Biochemist: The target is a DUF3052 domain-containing protein from Deinococcus: MHLKPELRIQVFGEPQPTPEEHITGNTTADPDAVVAHAHNQQELEALLPDLRGAIKKNTLIWLLYPKGNKAFHRDTIHTFMRTQGLQGTSMISVDKIWSAMRFKMLD

The starting antibody Fv, numbered sequentially along each chain, is: VH: EVQLVESGGGLVQPGGSLRLSCAASGFTVSDYYMHWVRQAPGKGLEWVGWIDVEYDTINYADSVKGRFTISADTSKNTAYLQMNSLRAEDTAVYYCARAIIVGSDDGSLYNYLAYWGQGTLVTVSS VL: DIQMTQSPSSLSASVGDRVTITCRASQDVGSYLAWYQQKPGKAPKLLIYSASTLQSGVPSRFSGSGSGTDFTLTISSLQPEDFATYYCQQDYDKPLTFGQGTKVEIK

Structural biologist: Every structure and outcome here is computed, and none is confirmed by experiment.

Biochemist: The first candidate pairs light Asp91Lys with light Asp93Asn in CDR-L3. Asp91 forms a salt bridge and backbone hydrogen bond with target Arg74, while Asp93 pairs with target Lys67 and bonds to Ser93. Is this affinity-enhancing, reducing or neutral?

Structural biologist: Strongly affinity-reducing, by prediction. The model cannot place the variant reliably, so its contacts are unknown. Removing two acids and adding a lysine probably suits this basic patch poorly.

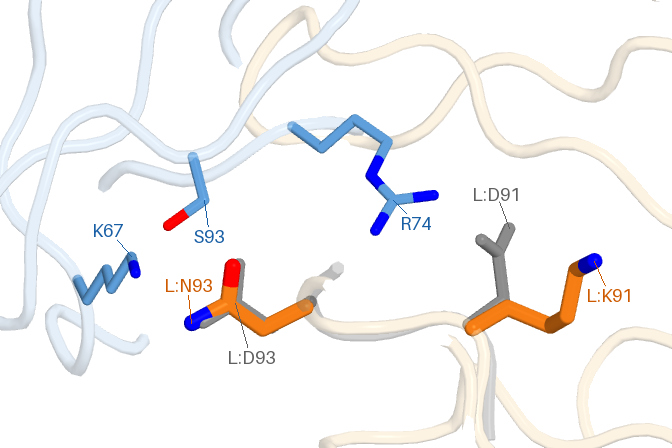
Light Asp91Lys and Asp93Asn laid onto the earlier pose near target Lys67, Arg74 and Ser93, with old side chains gray, new ones orange and target residues blue. The close-ups each come from a single predicted structure, whose polar contacts are dashed; only those that persist from model to model count as bonds in the text.

Biochemist: Light Lys94 hydrogen-bonds to the backbone of target Met91. What is light Lys94Met likely to do to binding?

Structural biologist: Enhance it greatly, the model says, making this the running best. Methionine lies against target Met91, Ile92 and Ser93, and its backbone bonds to Lys67. Heavy Thr57 and Asn59 also gain contacts. An uncharged, flexible chain probably suits this partly hydrophobic strand.

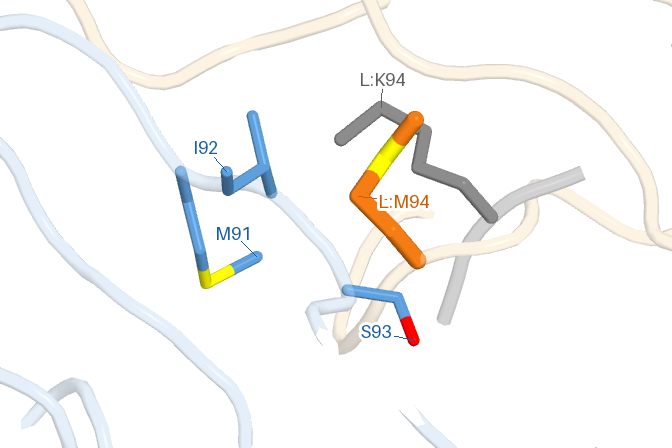
Light Lys94Met beside target Met91, Ile92 and Ser93.

Biochemist: Heavy Thr57, in CDR-H2, rests against target Trp62. What does heavy Thr57Tyr do to affinity?

Structural biologist: It lowers predicted affinity sharply. Tyrosine meets target Met1 and Ile92 instead of Trp62, and heavy Asn59 loses its packing against Ile92. The ring may be too bulky here.

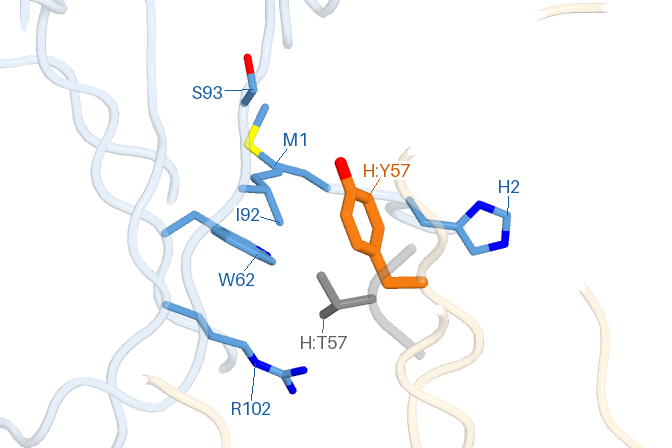
Heavy Thr57Tyr with target Met1, Trp62 and Ile92.

Biochemist: Heavy Asn59 touches target Ile92 and bonds to the Ser93 backbone. Heavy Leu109, in CDR-H3, contacts target His78, Gly88, Thr89, Ser90 and Met101, with a backbone bond to Arg74. True or false: heavy Asn59Thr with Leu109Phe weakens binding.

Structural biologist: True, it is predicted to become much weaker. Threonine keeps Ile92 but drops the Ser93 bond. Phenylalanine adds packing against Arg74 and Met91, while heavy Asp106 loses its salt bridge to target Lys104. The missing bonds or crowding by the ring could be responsible.

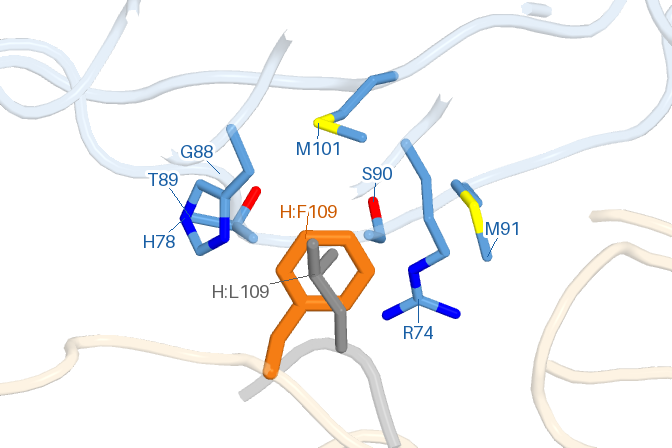
Heavy Leu109Phe among target Arg74, His78, Met91 and Met101.

Biochemist: Heavy Gly107 makes a backbone hydrogen bond to target Gln87. My colleague thinks heavy Gly107Ile binds more poorly than the running best. Do you agree?

Structural biologist: Yes, the prediction is far poorer. Isoleucine touches target Thr89, but the Gln87 bond goes, as do both heavy Asn59 contacts, despite gains elsewhere. The loop may need glycine's backbone freedom.

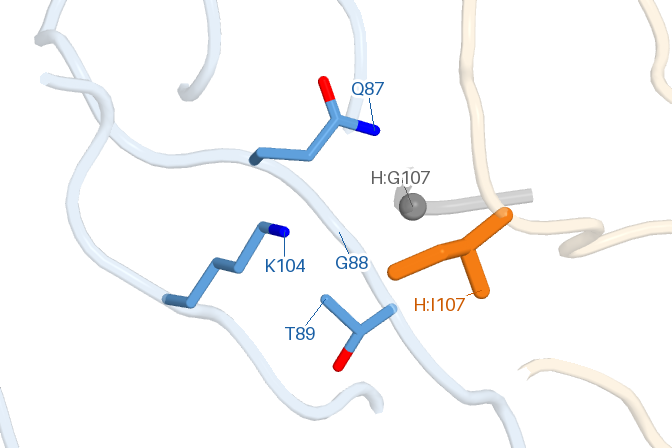
Heavy Gly107Ile near target Gln87 and Thr89.

Biochemist: Heavy Thr57Arg replaces the threonine lying against target Trp62. Keep or toss?

Structural biologist: Toss; predicted binding worsens. Arginine reaches target His2, Glu21 and the Ser93 backbone, but the pose shifts and heavy Asn59 loses its hold. Even with a salt bridge to Glu21, a long side chain seems to fit poorly.

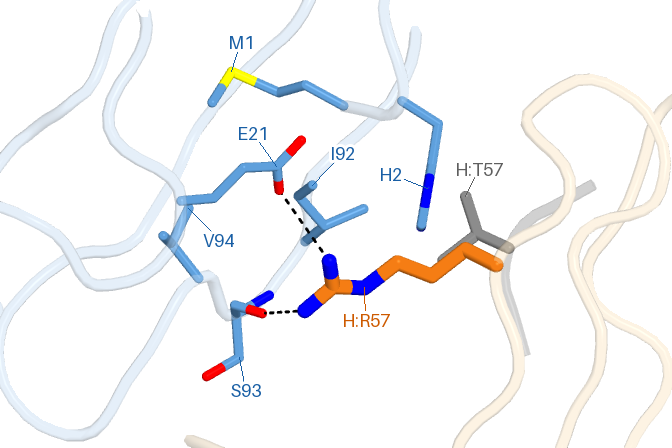
Heavy Thr57Arg near target His2, Glu21 and Ser93, with the old binder laid onto the new pose.

Biochemist: Heavy Asp52 hydrogen-bonds to target Ser90, and heavy Ser108 grazes Thr89. How would you categorise heavy Asp52Leu with Ser108Asp?

Structural biologist: Affinity-reducing in the model. Leucine only brushes Thr89 and Ser90, the new aspartate finds no lasting partner, and the heavy Asp106 salt bridge disappears. Losing polar contacts may explain it, though the two mutations cannot be separated.

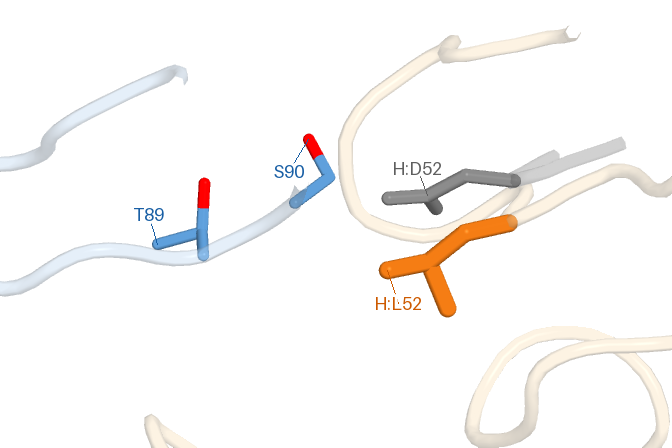
Heavy Asp52Leu beside target Thr89 and Ser90.

Biochemist: Heavy Asp105 forms a salt bridge with target Arg82. Light Tyr92 lies against target Arg74 and bonds to it through the backbone. What are heavy Asp105Gly and light Tyr92Leu likely to do together?

Structural biologist: Diminish predicted binding severely. Glycine makes no stable contact, and leucine still touches Arg74 but without the bond. A looser heavy loop or the loss of an aromatic ring beside arginine could each contribute.

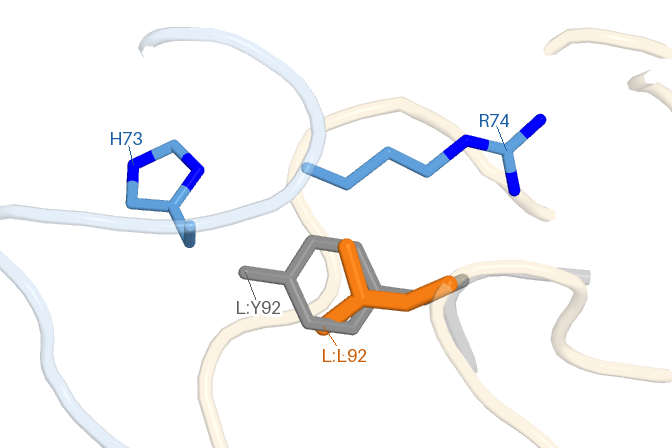
Light Tyr92Leu near target His73 and Arg74.

Biochemist: Heavy Asp105Pro replaces that same partner of target Arg82, and comes with light Gly30Arg, at a CDR-L1 position lacking any steady contact. What happens to affinity?

Structural biologist: Predicted affinity rises, and both mutations join the running best. Proline rests against Arg82 and makes a backbone bond to target Gln87. Arginine contacts target His73 and forms a salt bridge with Asp75. Heavy Ser108 also gains bonds to target Gln87 and Gly88. Loop stiffening and charge pairing are both plausible reasons, and the Arg82 salt bridge appears dispensable.

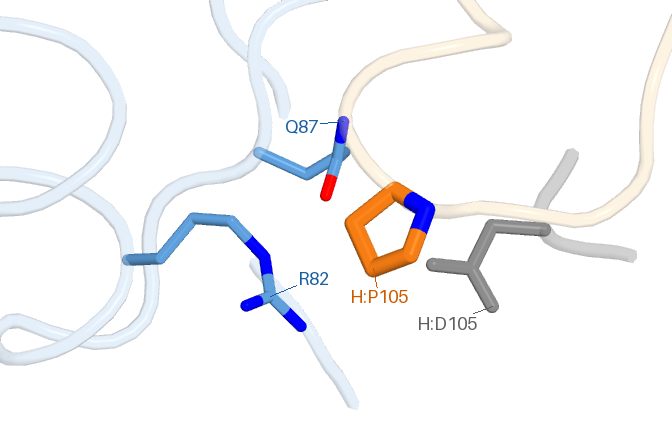
Heavy Asp105Pro with target Arg82 and Gln87, the old binder laid onto the new pose.

Biochemist: Heavy Asn59 still holds target Ile92 and the Ser93 backbone. True or false: heavy Asn59His makes a weaker binder.

Structural biologist: True, much weaker in the prediction. Histidine keeps both contacts, so the local picture doesn't explain it. Losses appear elsewhere, including the bonds from heavy Ser108 to target Gln87 and light Met94 to target Lys67.

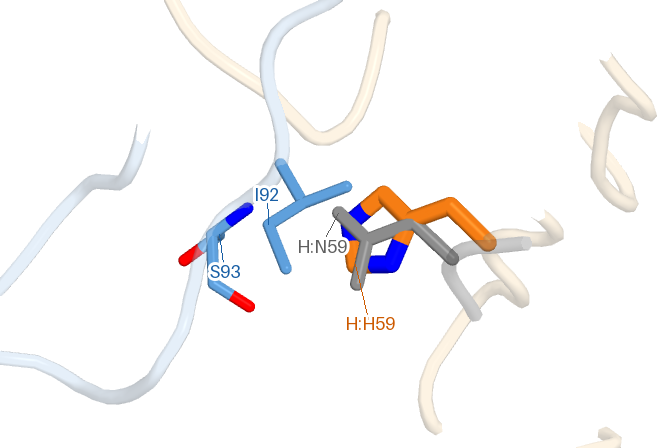
Heavy Asn59His beside target Ile92 and Ser93.

Biochemist: Heavy Tyr55 lies against target Thr89, Arg102 and Lys104, hydrogen-bonding to the last two. Heavy Tyr110 has no consistent contact. Is my colleague justified in expecting poorer binding from heavy Tyr55His with Tyr110Asp?

Structural biologist: Yes, modelled binding falls. Histidine retains only packing against Arg102, and aspartate scarcely reaches target Arg74. The smaller ring's lost contacts are a possible cause.

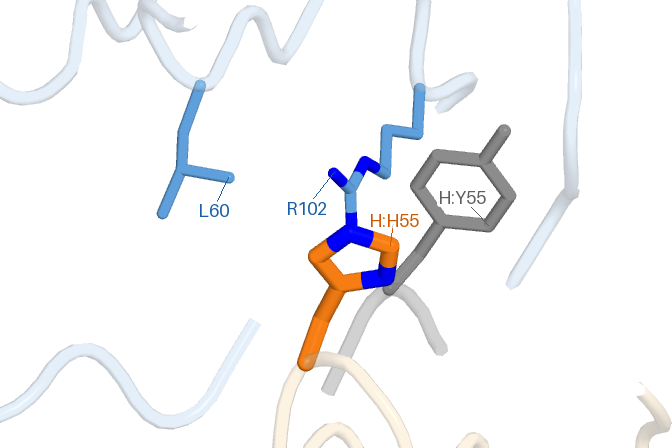
Heavy Tyr55His near target Leu60 and Arg102, with the old binder laid onto the new pose.

Biochemist: And heavy Tyr55His alone, replacing that same tyrosine: keep or toss?

Structural biologist: Toss; this mutation worsens predicted binding by itself. Histidine keeps target Thr89 and a backbone bond to Arg102 but loses Lys104, and heavy Pro105 loses its contacts. Tyrosine's reach and hydroxyl probably suit these long basic side chains.

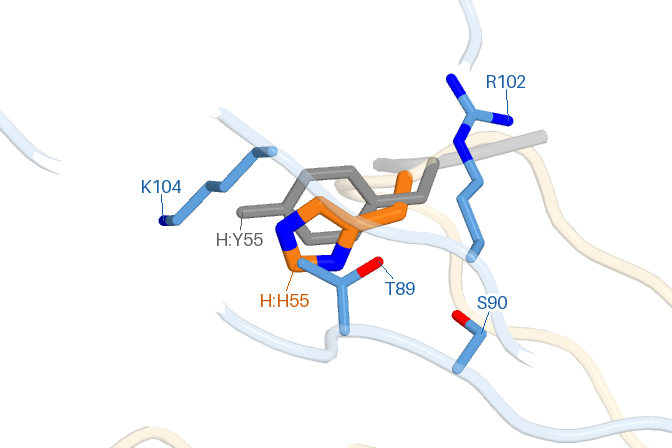
Heavy Tyr55His with target Thr89, Arg102 and Lys104.

Biochemist: Heavy Leu109 now nestles among target His78, Gly88 through Met91, and Met101. Which category does heavy Leu109Ala fall into?

Structural biologist: Heavily affinity-reducing, as computed. All that packing vanishes, leaving a backbone bond to target Arg74. Alanine is probably too small to fill the hollow.

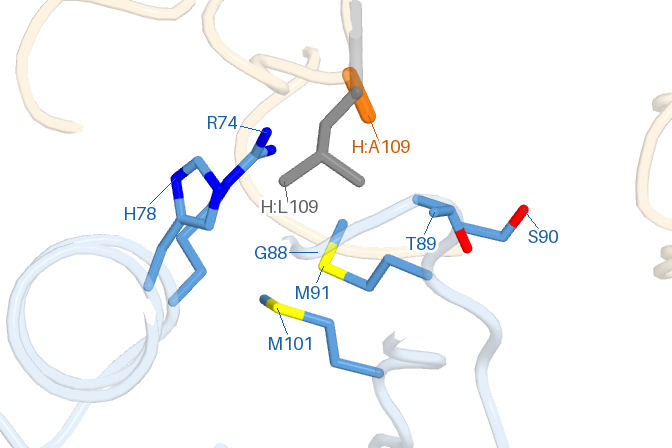
Heavy Leu109Ala amid target Arg74, His78, Ser90 and Met101.

Biochemist: Heavy Ile58 just skims target His2 and Ile92. Light Met94 contacts target Ile92 and Ser93, with a backbone bond to Lys67. What is the likely effect of heavy Ile58Thr with light Met94Leu?

Structural biologist: A large predicted loss. Threonine bonds to His2, and leucine keeps Ile92 and Lys67 while trading packing on Ser93 for a backbone bond. These contacts offer little explanation, though heavy Pro105 and Ser108 both let go of target Gln87. Neither mutation can be singled out.

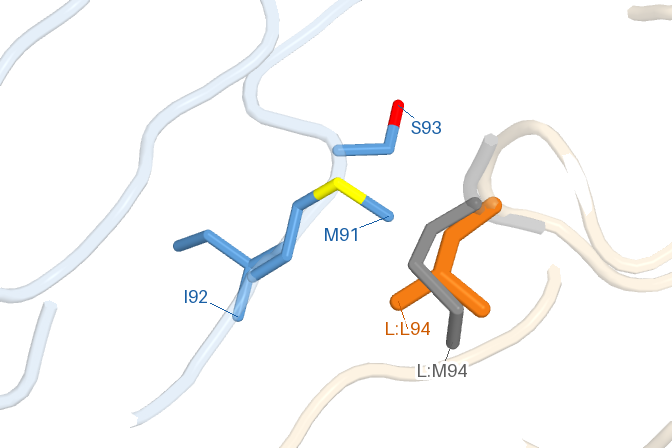
Light Met94Leu beside target Met91, Ile92 and Ser93.

Biochemist: Heavy Thr57 now touches target Trp62 and Ser90 and hydrogen-bonds to the serine. What does heavy Thr57Val do to affinity?

Structural biologist: Nothing meaningful; predicted affinity holds steady, and the running best keeps threonine. Valine preserves both packing contacts without the bond. Given the tyrosine and arginine results, compact shape seems to matter more than the hydroxyl.

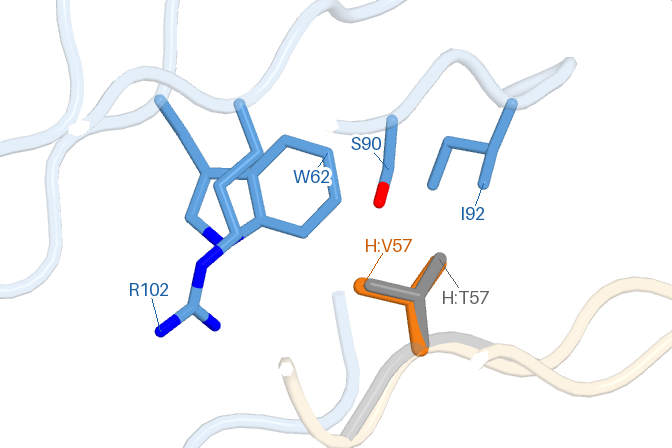
Heavy Thr57Val with target Trp62 and Ser90.

Biochemist: Which design comes out best overall?

Structural biologist: The one carrying light Lys94Met, light Gly30Arg and heavy Asp105Pro. It is predicted to bind far better than the start, with a confidently modelled interface: VH: EVQLVESGGGLVQPGGSLRLSCAASGFTVSDYYMHWVRQAPGKGLEWVGWIDVEYDTINYADSVKGRFTISADTSKNTAYLQMNSLRAEDTAVYYCARAIIVGSPDGSLYNYLAYWGQGTLVTVSS VL: DIQMTQSPSSLSASVGDRVTITCRASQDVRSYLAWYQQKPGKAPKLLIYSASTLQSGVPSRFSGSGSGTDFTLTISSLQPEDFATYYCQQDYDMPLTFGQGTKVEIK

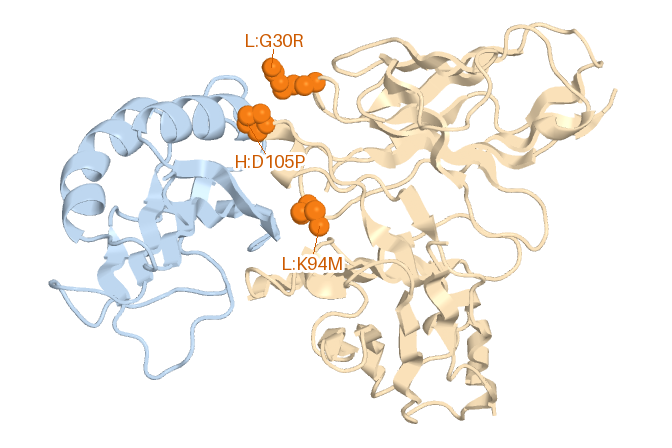
The final complex, target pale blue and binder pale orange, with side chains that differ from the start as orange spheres.

Biochemist: So what does this target want from a binder?

Structural biologist: The predictions favor close packing along the target strand from Gln87 to Ser93: leucine at heavy 109, methionine rather than lysine at light 94, and asparagine at heavy 59. Heavy 57 suits a small branched residue against target Trp62, and heavy 55 a tyrosine reaching target Arg102 and Lys104. In CDR-H3 they favor glycine at 107 and, on evidence from a paired change, proline at 105.

Also from paired changes, they favor light Arg30 facing target Asp75, and light Asp91, Tyr92 and Asp93 around target Arg74 and Lys67. They disfavor stripping those light-chain acids, adding bulk at heavy 57 or 107, and shrinking heavy 55 or 109.